Engineer: The target is a bacterial catalase peroxidase: MESFAFLEPVADGFRNYFKGPGSVPVEHLLVDKAQLLTLTAPEMTVLVGGLRVLGANAGGSRHGVFTDRPGVLTPDFFVNLLDMRTTWQPANGVYEGKDRQTGQQKWTATRVDLAFGSNAVLRALAEVYASADGQTKFVHDFVAAWTKVMNLDRYDLT

The starting minibinder is: GEEEEEREIRFLIKILEELKKVAEEARKRGDEELLQVLRERFKEVLARILERYPESSPEEREKIGRELGKAMRDFTAIVTEFAAARQQ

Analyst: Every structure and outcome here is computed, with no measurement behind it.

Engineer: Is a binder with methionine in place of Phe42 and serine in place of Arg66 favourable or unfavourable?

Analyst: Strongly unfavourable, by prediction. In the starting binder, Phe42 on helix 2 rests against target Trp146, and Arg66 on helix 3 against target Val72. The variant has no reliable bound arrangement, and the two effects cannot be separated. The start remains the baseline.

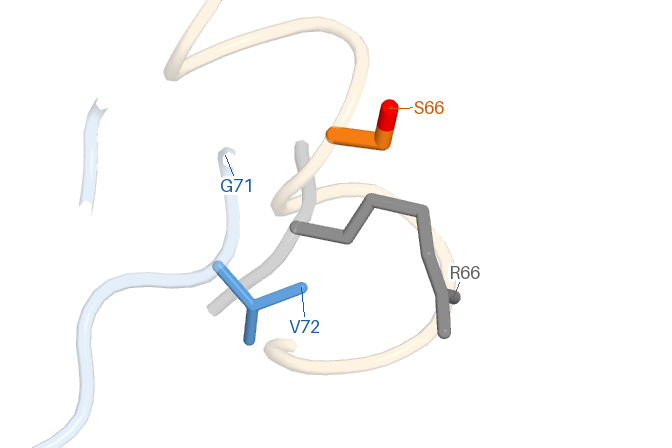
Serine in place of binder Arg66 near target Gly71 and Val72, with the old side chain gray, the new orange and target residues blue. In every panel, a dashed line is a polar contact in that particular model; some don't hold up in repeat predictions, and the text doesn't count them.

Engineer: How does lysine in place of Arg39 change binding?

Analyst: It boosts predicted binding and joins the baseline. From helix 2, both side chains lie against target Met150 and hydrogen-bond to its backbone, so the contacts do not explain the gain.

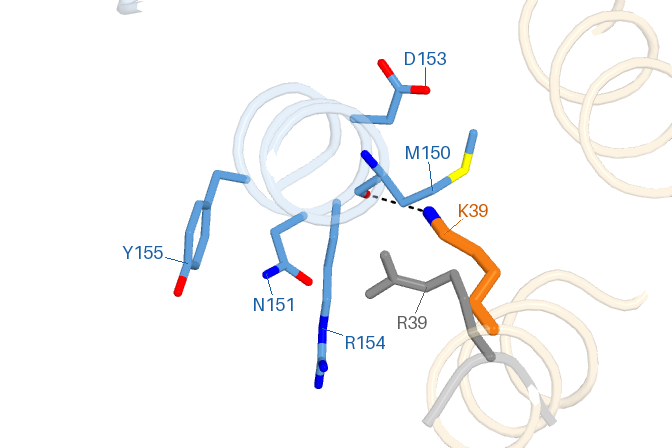
Lysine in place of binder Arg39, near target Met150, Asn151 and Asp153.

Engineer: With histidine in place of Phe75, is the design expected to keep, gain or lose binding?

Analyst: It is likely to lose binding, so phenylalanine stays. Either ring on helix 3 meets target Trp146, but with histidine the binder shifts and its Pro54 reaches target Thr136. A smaller, more polar ring probably suits the tryptophan less well.

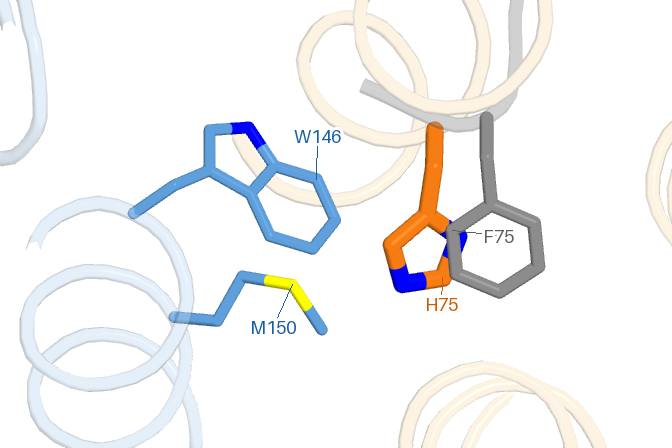
Histidine in place of binder Phe75, beside target Trp146 and Met150.

Engineer: True or false: leucine in place of Met72 changes binding very little.

Analyst: True, as modelled, and the baseline keeps methionine. On helix 3, Met72 touches target Phe142, Val143 and Trp146. The shorter leucine gives up Val143 but keeps the aromatic partners, which may be enough for this hydrophobic patch.

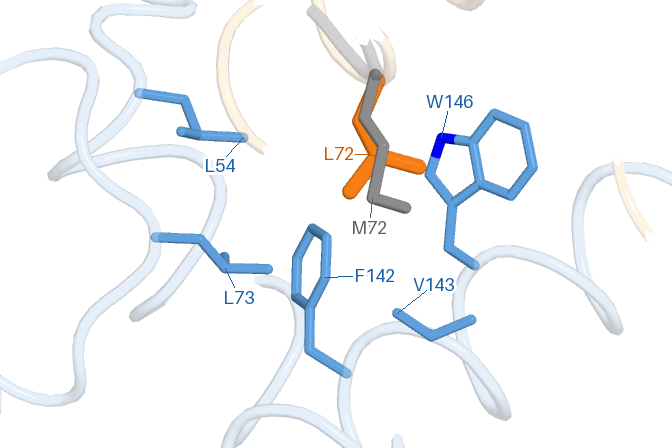
Leucine in place of binder Met72, among target Phe142, Val143 and Trp146.

Engineer: Is proline in place of Phe42 favourable or unfavourable?

Analyst: Very unfavourable in the prediction, so it is dropped. The ring that met target Trp146 is gone, and no dependable complex emerges. Proline also lacks the backbone hydrogen-bond donor a helix uses, so it may distort helix 2.

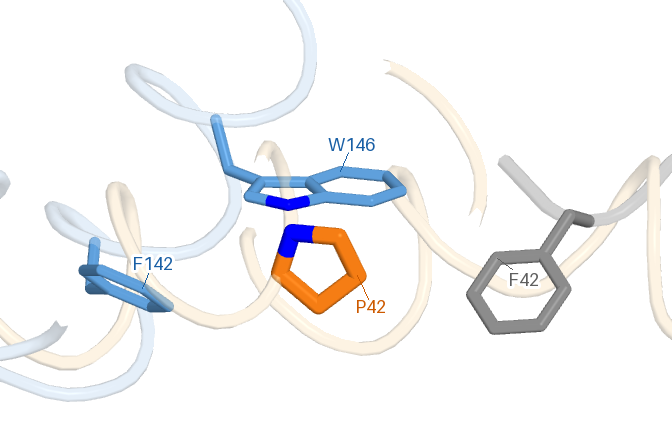
Proline in place of binder Phe42, overlaid on the earlier design's pose near target Phe142 and Trp146.

Engineer: What does histidine in place of Lys39 do to binding?

Analyst: It erodes computed binding, and lysine stays. Histidine still touches target Met150 and adds Asn151, while binder Pro54 gains target Thr136. However, the hydrogen bond to the Met150 backbone disappears. Arginine and lysine both make it, suggesting that a long, flexible donor fits here.

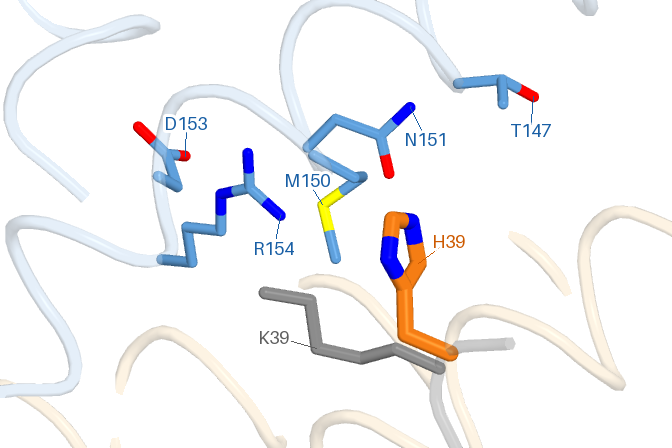
Histidine in place of binder Lys39, near target Met150 and Asn151.

Engineer: Should tyrosine in place of Glu40, with glutamate in place of Phe75, keep, gain or lose binding?

Analyst: The pair is expected to lose a great deal, and neither is kept. On helix 2, Glu40 forms a salt bridge with target Arg154, whereas tyrosine finds no lasting partner. Binder Glu75 still meets target Trp146, though the binder moves. Both breaking the bridge and putting a charge against that ring could contribute.

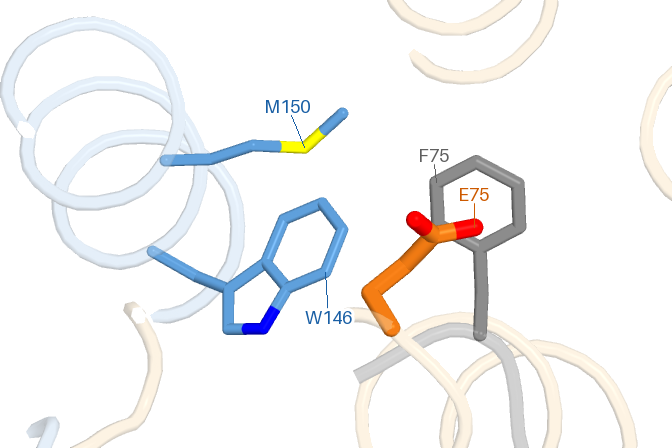
Glutamate in place of binder Phe75, beside target Trp146 and Met150.

Engineer: True or false: aspartate in place of Arg66 makes little difference against the baseline.

Analyst: False; predicted binding deteriorates, so arginine stays. Both residues touch target Val72, leaving the cause unclear. Arginine's long hydrocarbon stem may cover a valine better, or the reversed charge may matter.

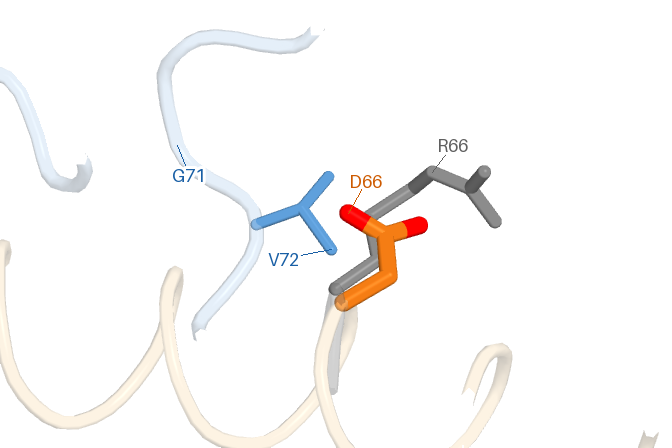
Aspartate in place of binder Arg66, near target Gly71 and Val72.

Engineer: Does tyrosine in place of Phe75 count as favourable or unfavourable?

Analyst: Unfavourable, as computed, and it is not kept. The binder shifts, and the ring trades target Trp146 for Met150. Binder Lys39, Phe42 and Leu46 lose target Met150, Trp146 and Val143, respectively, while binder Leu46, Tyr53 and Glu62 gain target Met150, Leu73 and Val72. The added hydroxyl seems hard to accommodate, consistent with the other polar replacements here.

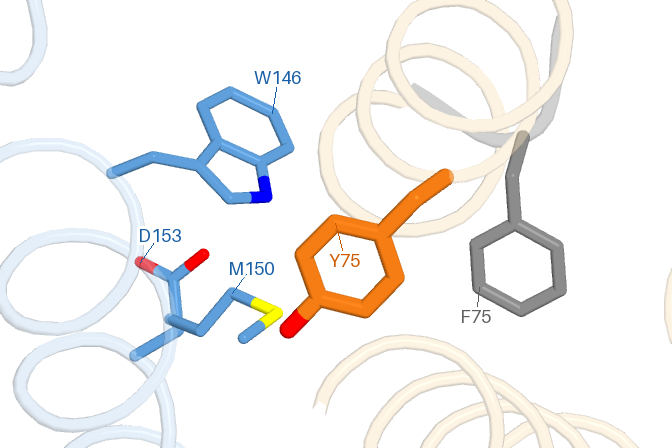
Tyrosine in place of binder Phe75 near target Trp146, Met150 and Asp153, with the old binder overlaid on the new pose.

Engineer: How does glutamate in place of Phe42 affect binding?

Analyst: It sharply erodes predicted binding, so the baseline stands. Where phenylalanine lay against target Trp146, this variant cannot be placed with confidence. Glutamate is comfortable in helices, so the shared problem at position 42 is probably the missing aromatic ring.

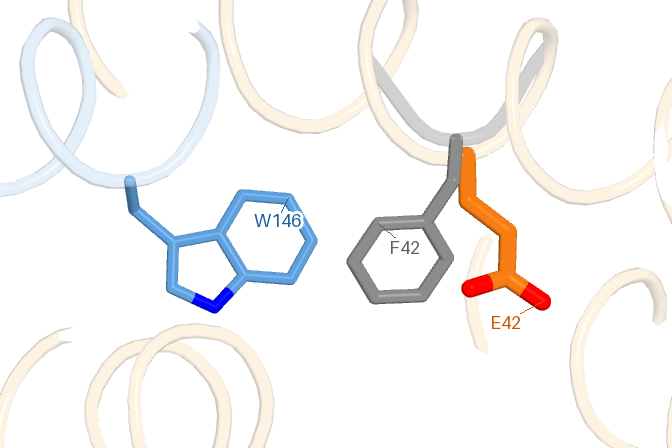
Glutamate in place of binder Phe42, overlaid on the earlier design's pose beside target Trp146.

Engineer: Would methionine in place of Gln36, plus tyrosine in place of Leu46, keep, gain or lose binding?

Analyst: A large loss is predicted, and both are discarded. On helix 2, Gln36 only grazes target Arg154 and Leu157, while Leu46 nestles against target Val143 and Trp146. The variant has no trustworthy bound structure. Crowding by tyrosine is plausible, but neither change is isolated.

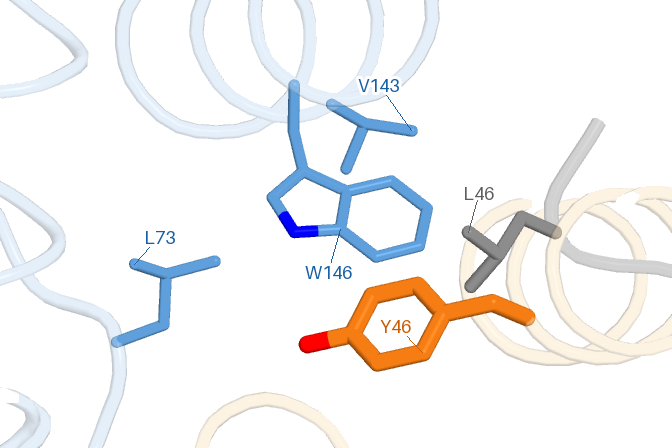
Tyrosine in place of binder Leu46, near target Leu73, Val143 and Trp146.

Engineer: True or false: leucine in place of Pro54, with methionine in place of Glu62, leaves binding much as it is.

Analyst: False; modelled binding improves, and both enter the baseline. On helix 2, Pro54 rests on target His140, whereas leucine only brushes it and Thr136. On helix 3, methionine swaps the salt bridge to target Arg69 for packing against that residue. Binder Arg61 gains target Thr136, and binder Leu50 loses its backbone hydrogen bond to His140. Removing proline may ease the helix, but neither change can take the credit alone.

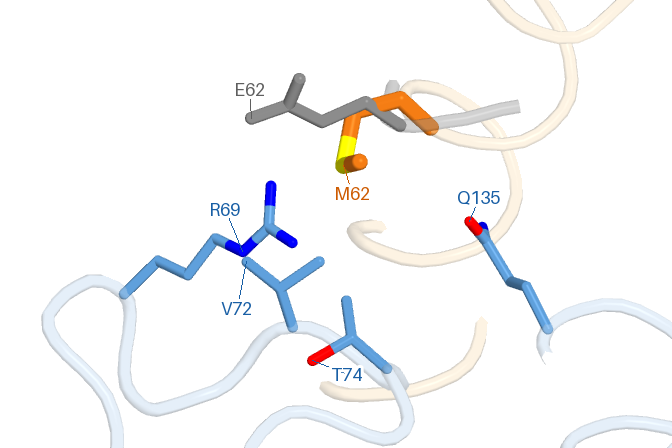
Methionine in place of binder Glu62, near target Arg69, Val72 and Thr74.

Engineer: Are glycine in place of Ala83 and tyrosine in place of Arg86 favourable or unfavourable together?

Analyst: Heavily unfavourable, by prediction, so neither carries forward. Near the end of helix 3, Ala83 skims target Met1 and Glu2, and Arg86 skims target Asp153. Such light contacts hardly explain why the variant lacks a convincing fit. Glycine may loosen the helix, or arginine's charge may be missed.

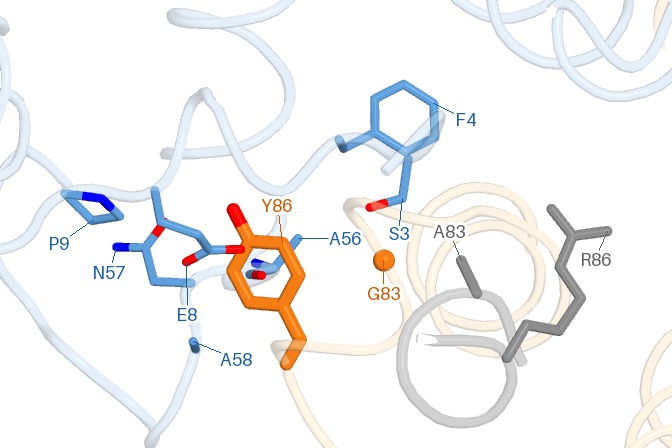
Glycine in place of binder Ala83 and tyrosine in place of Arg86, overlaid on the earlier design's pose near target Ser3, Phe4 and Asn57.

Engineer: What does isoleucine in place of Gly65 do to binding?

Analyst: It boosts computed binding and becomes part of the baseline. This helix 3 position keeps its backbone-to-backbone hydrogen bond with target Leu73, and now has a side chain against Val72 and Leu73. That hydrophobic cover seems to outweigh losing binder Tyr53's hydrogen bond to target Gln135 and binder Met62's contact with target Arg69.

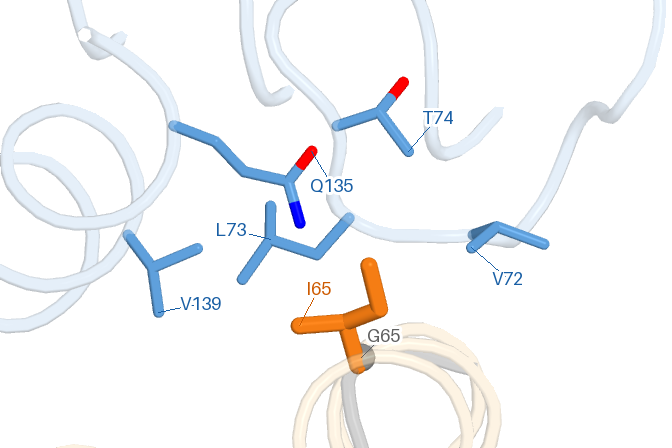
Isoleucine in place of binder Gly65, beside target Val72 and Leu73.

Engineer: Is threonine in place of Ala47 expected to keep, gain or lose binding?

Analyst: It is predicted to keep it about level, so alanine stays. Neither residue makes a lasting target contact from this spot on helix 2, which may explain the tolerance. Elsewhere, binder Leu50 picks up target Val139 and binder Thr76 lets go of target Phe4.

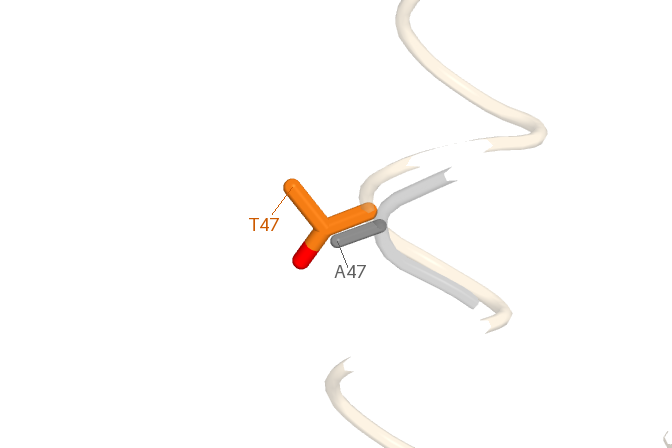
Threonine in place of binder Ala47, with no target residue close enough to draw.

Engineer: True or false: alanine in place of Leu50 changes binding very little.

Analyst: False; predicted binding weakens, and leucine stays. From helix 2, Leu50 covers target His140 and Val143. Alanine holds no steady contact, presumably because its methyl group cannot reach.

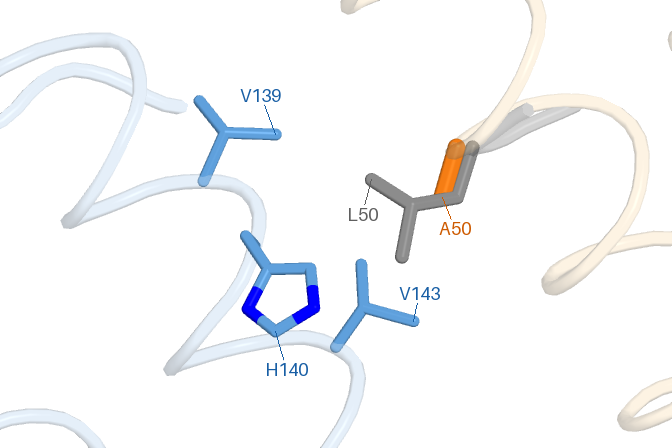
Alanine in place of binder Leu50, near target Val139, His140 and Val143.

Engineer: Which design comes out best overall?

Analyst: The one with lysine in place of Arg39, leucine in place of Pro54, methionine in place of Glu62 and isoleucine in place of Gly65. It is predicted to bind far better than the start, with a confidently modelled interface.

Its sequence is: GEEEEEREIRFLIKILEELKKVAEEARKRGDEELLQVLKERFKEVLARILERYLESSPEERMKIIRELGKAMRDFTAIVTEFAAARQQ

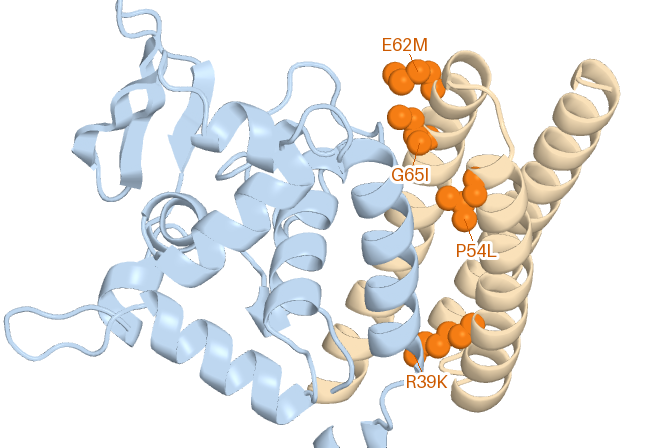
The whole final complex, with the target pale blue, the binder pale orange and side chains that differ from the start as orange spheres.

Engineer: What does this target want from a binder?

Analyst: The predictions favour a hydrophobic face across binder helices 2 and 3, centred on target Trp146 and Val143. That means phenylalanine at binder positions 42 and 75, leucine at 46 and 50, and methionine or leucine at 72. Isoleucine at 65 extends the face over target Val72 and Leu73.

Around it, they favour lysine at binder position 39 against target Met150, arginine at 66, and Leu54 with Met62 as a pair. Binder Lys43, Arg73 and Thr76 supply hydrogen bonds in the model, though no variant tests them.

They disfavour polar replacements at binder position 75, even tyrosine, as well as losing the ring at 42, trimming 50 to alanine, histidine at 39 and aspartate at 66. Methionine at 36, tyrosine at 40, 46 or 86, and glycine at 83 also call for caution, although each fares poorly only in the company of another change and is never tried alone.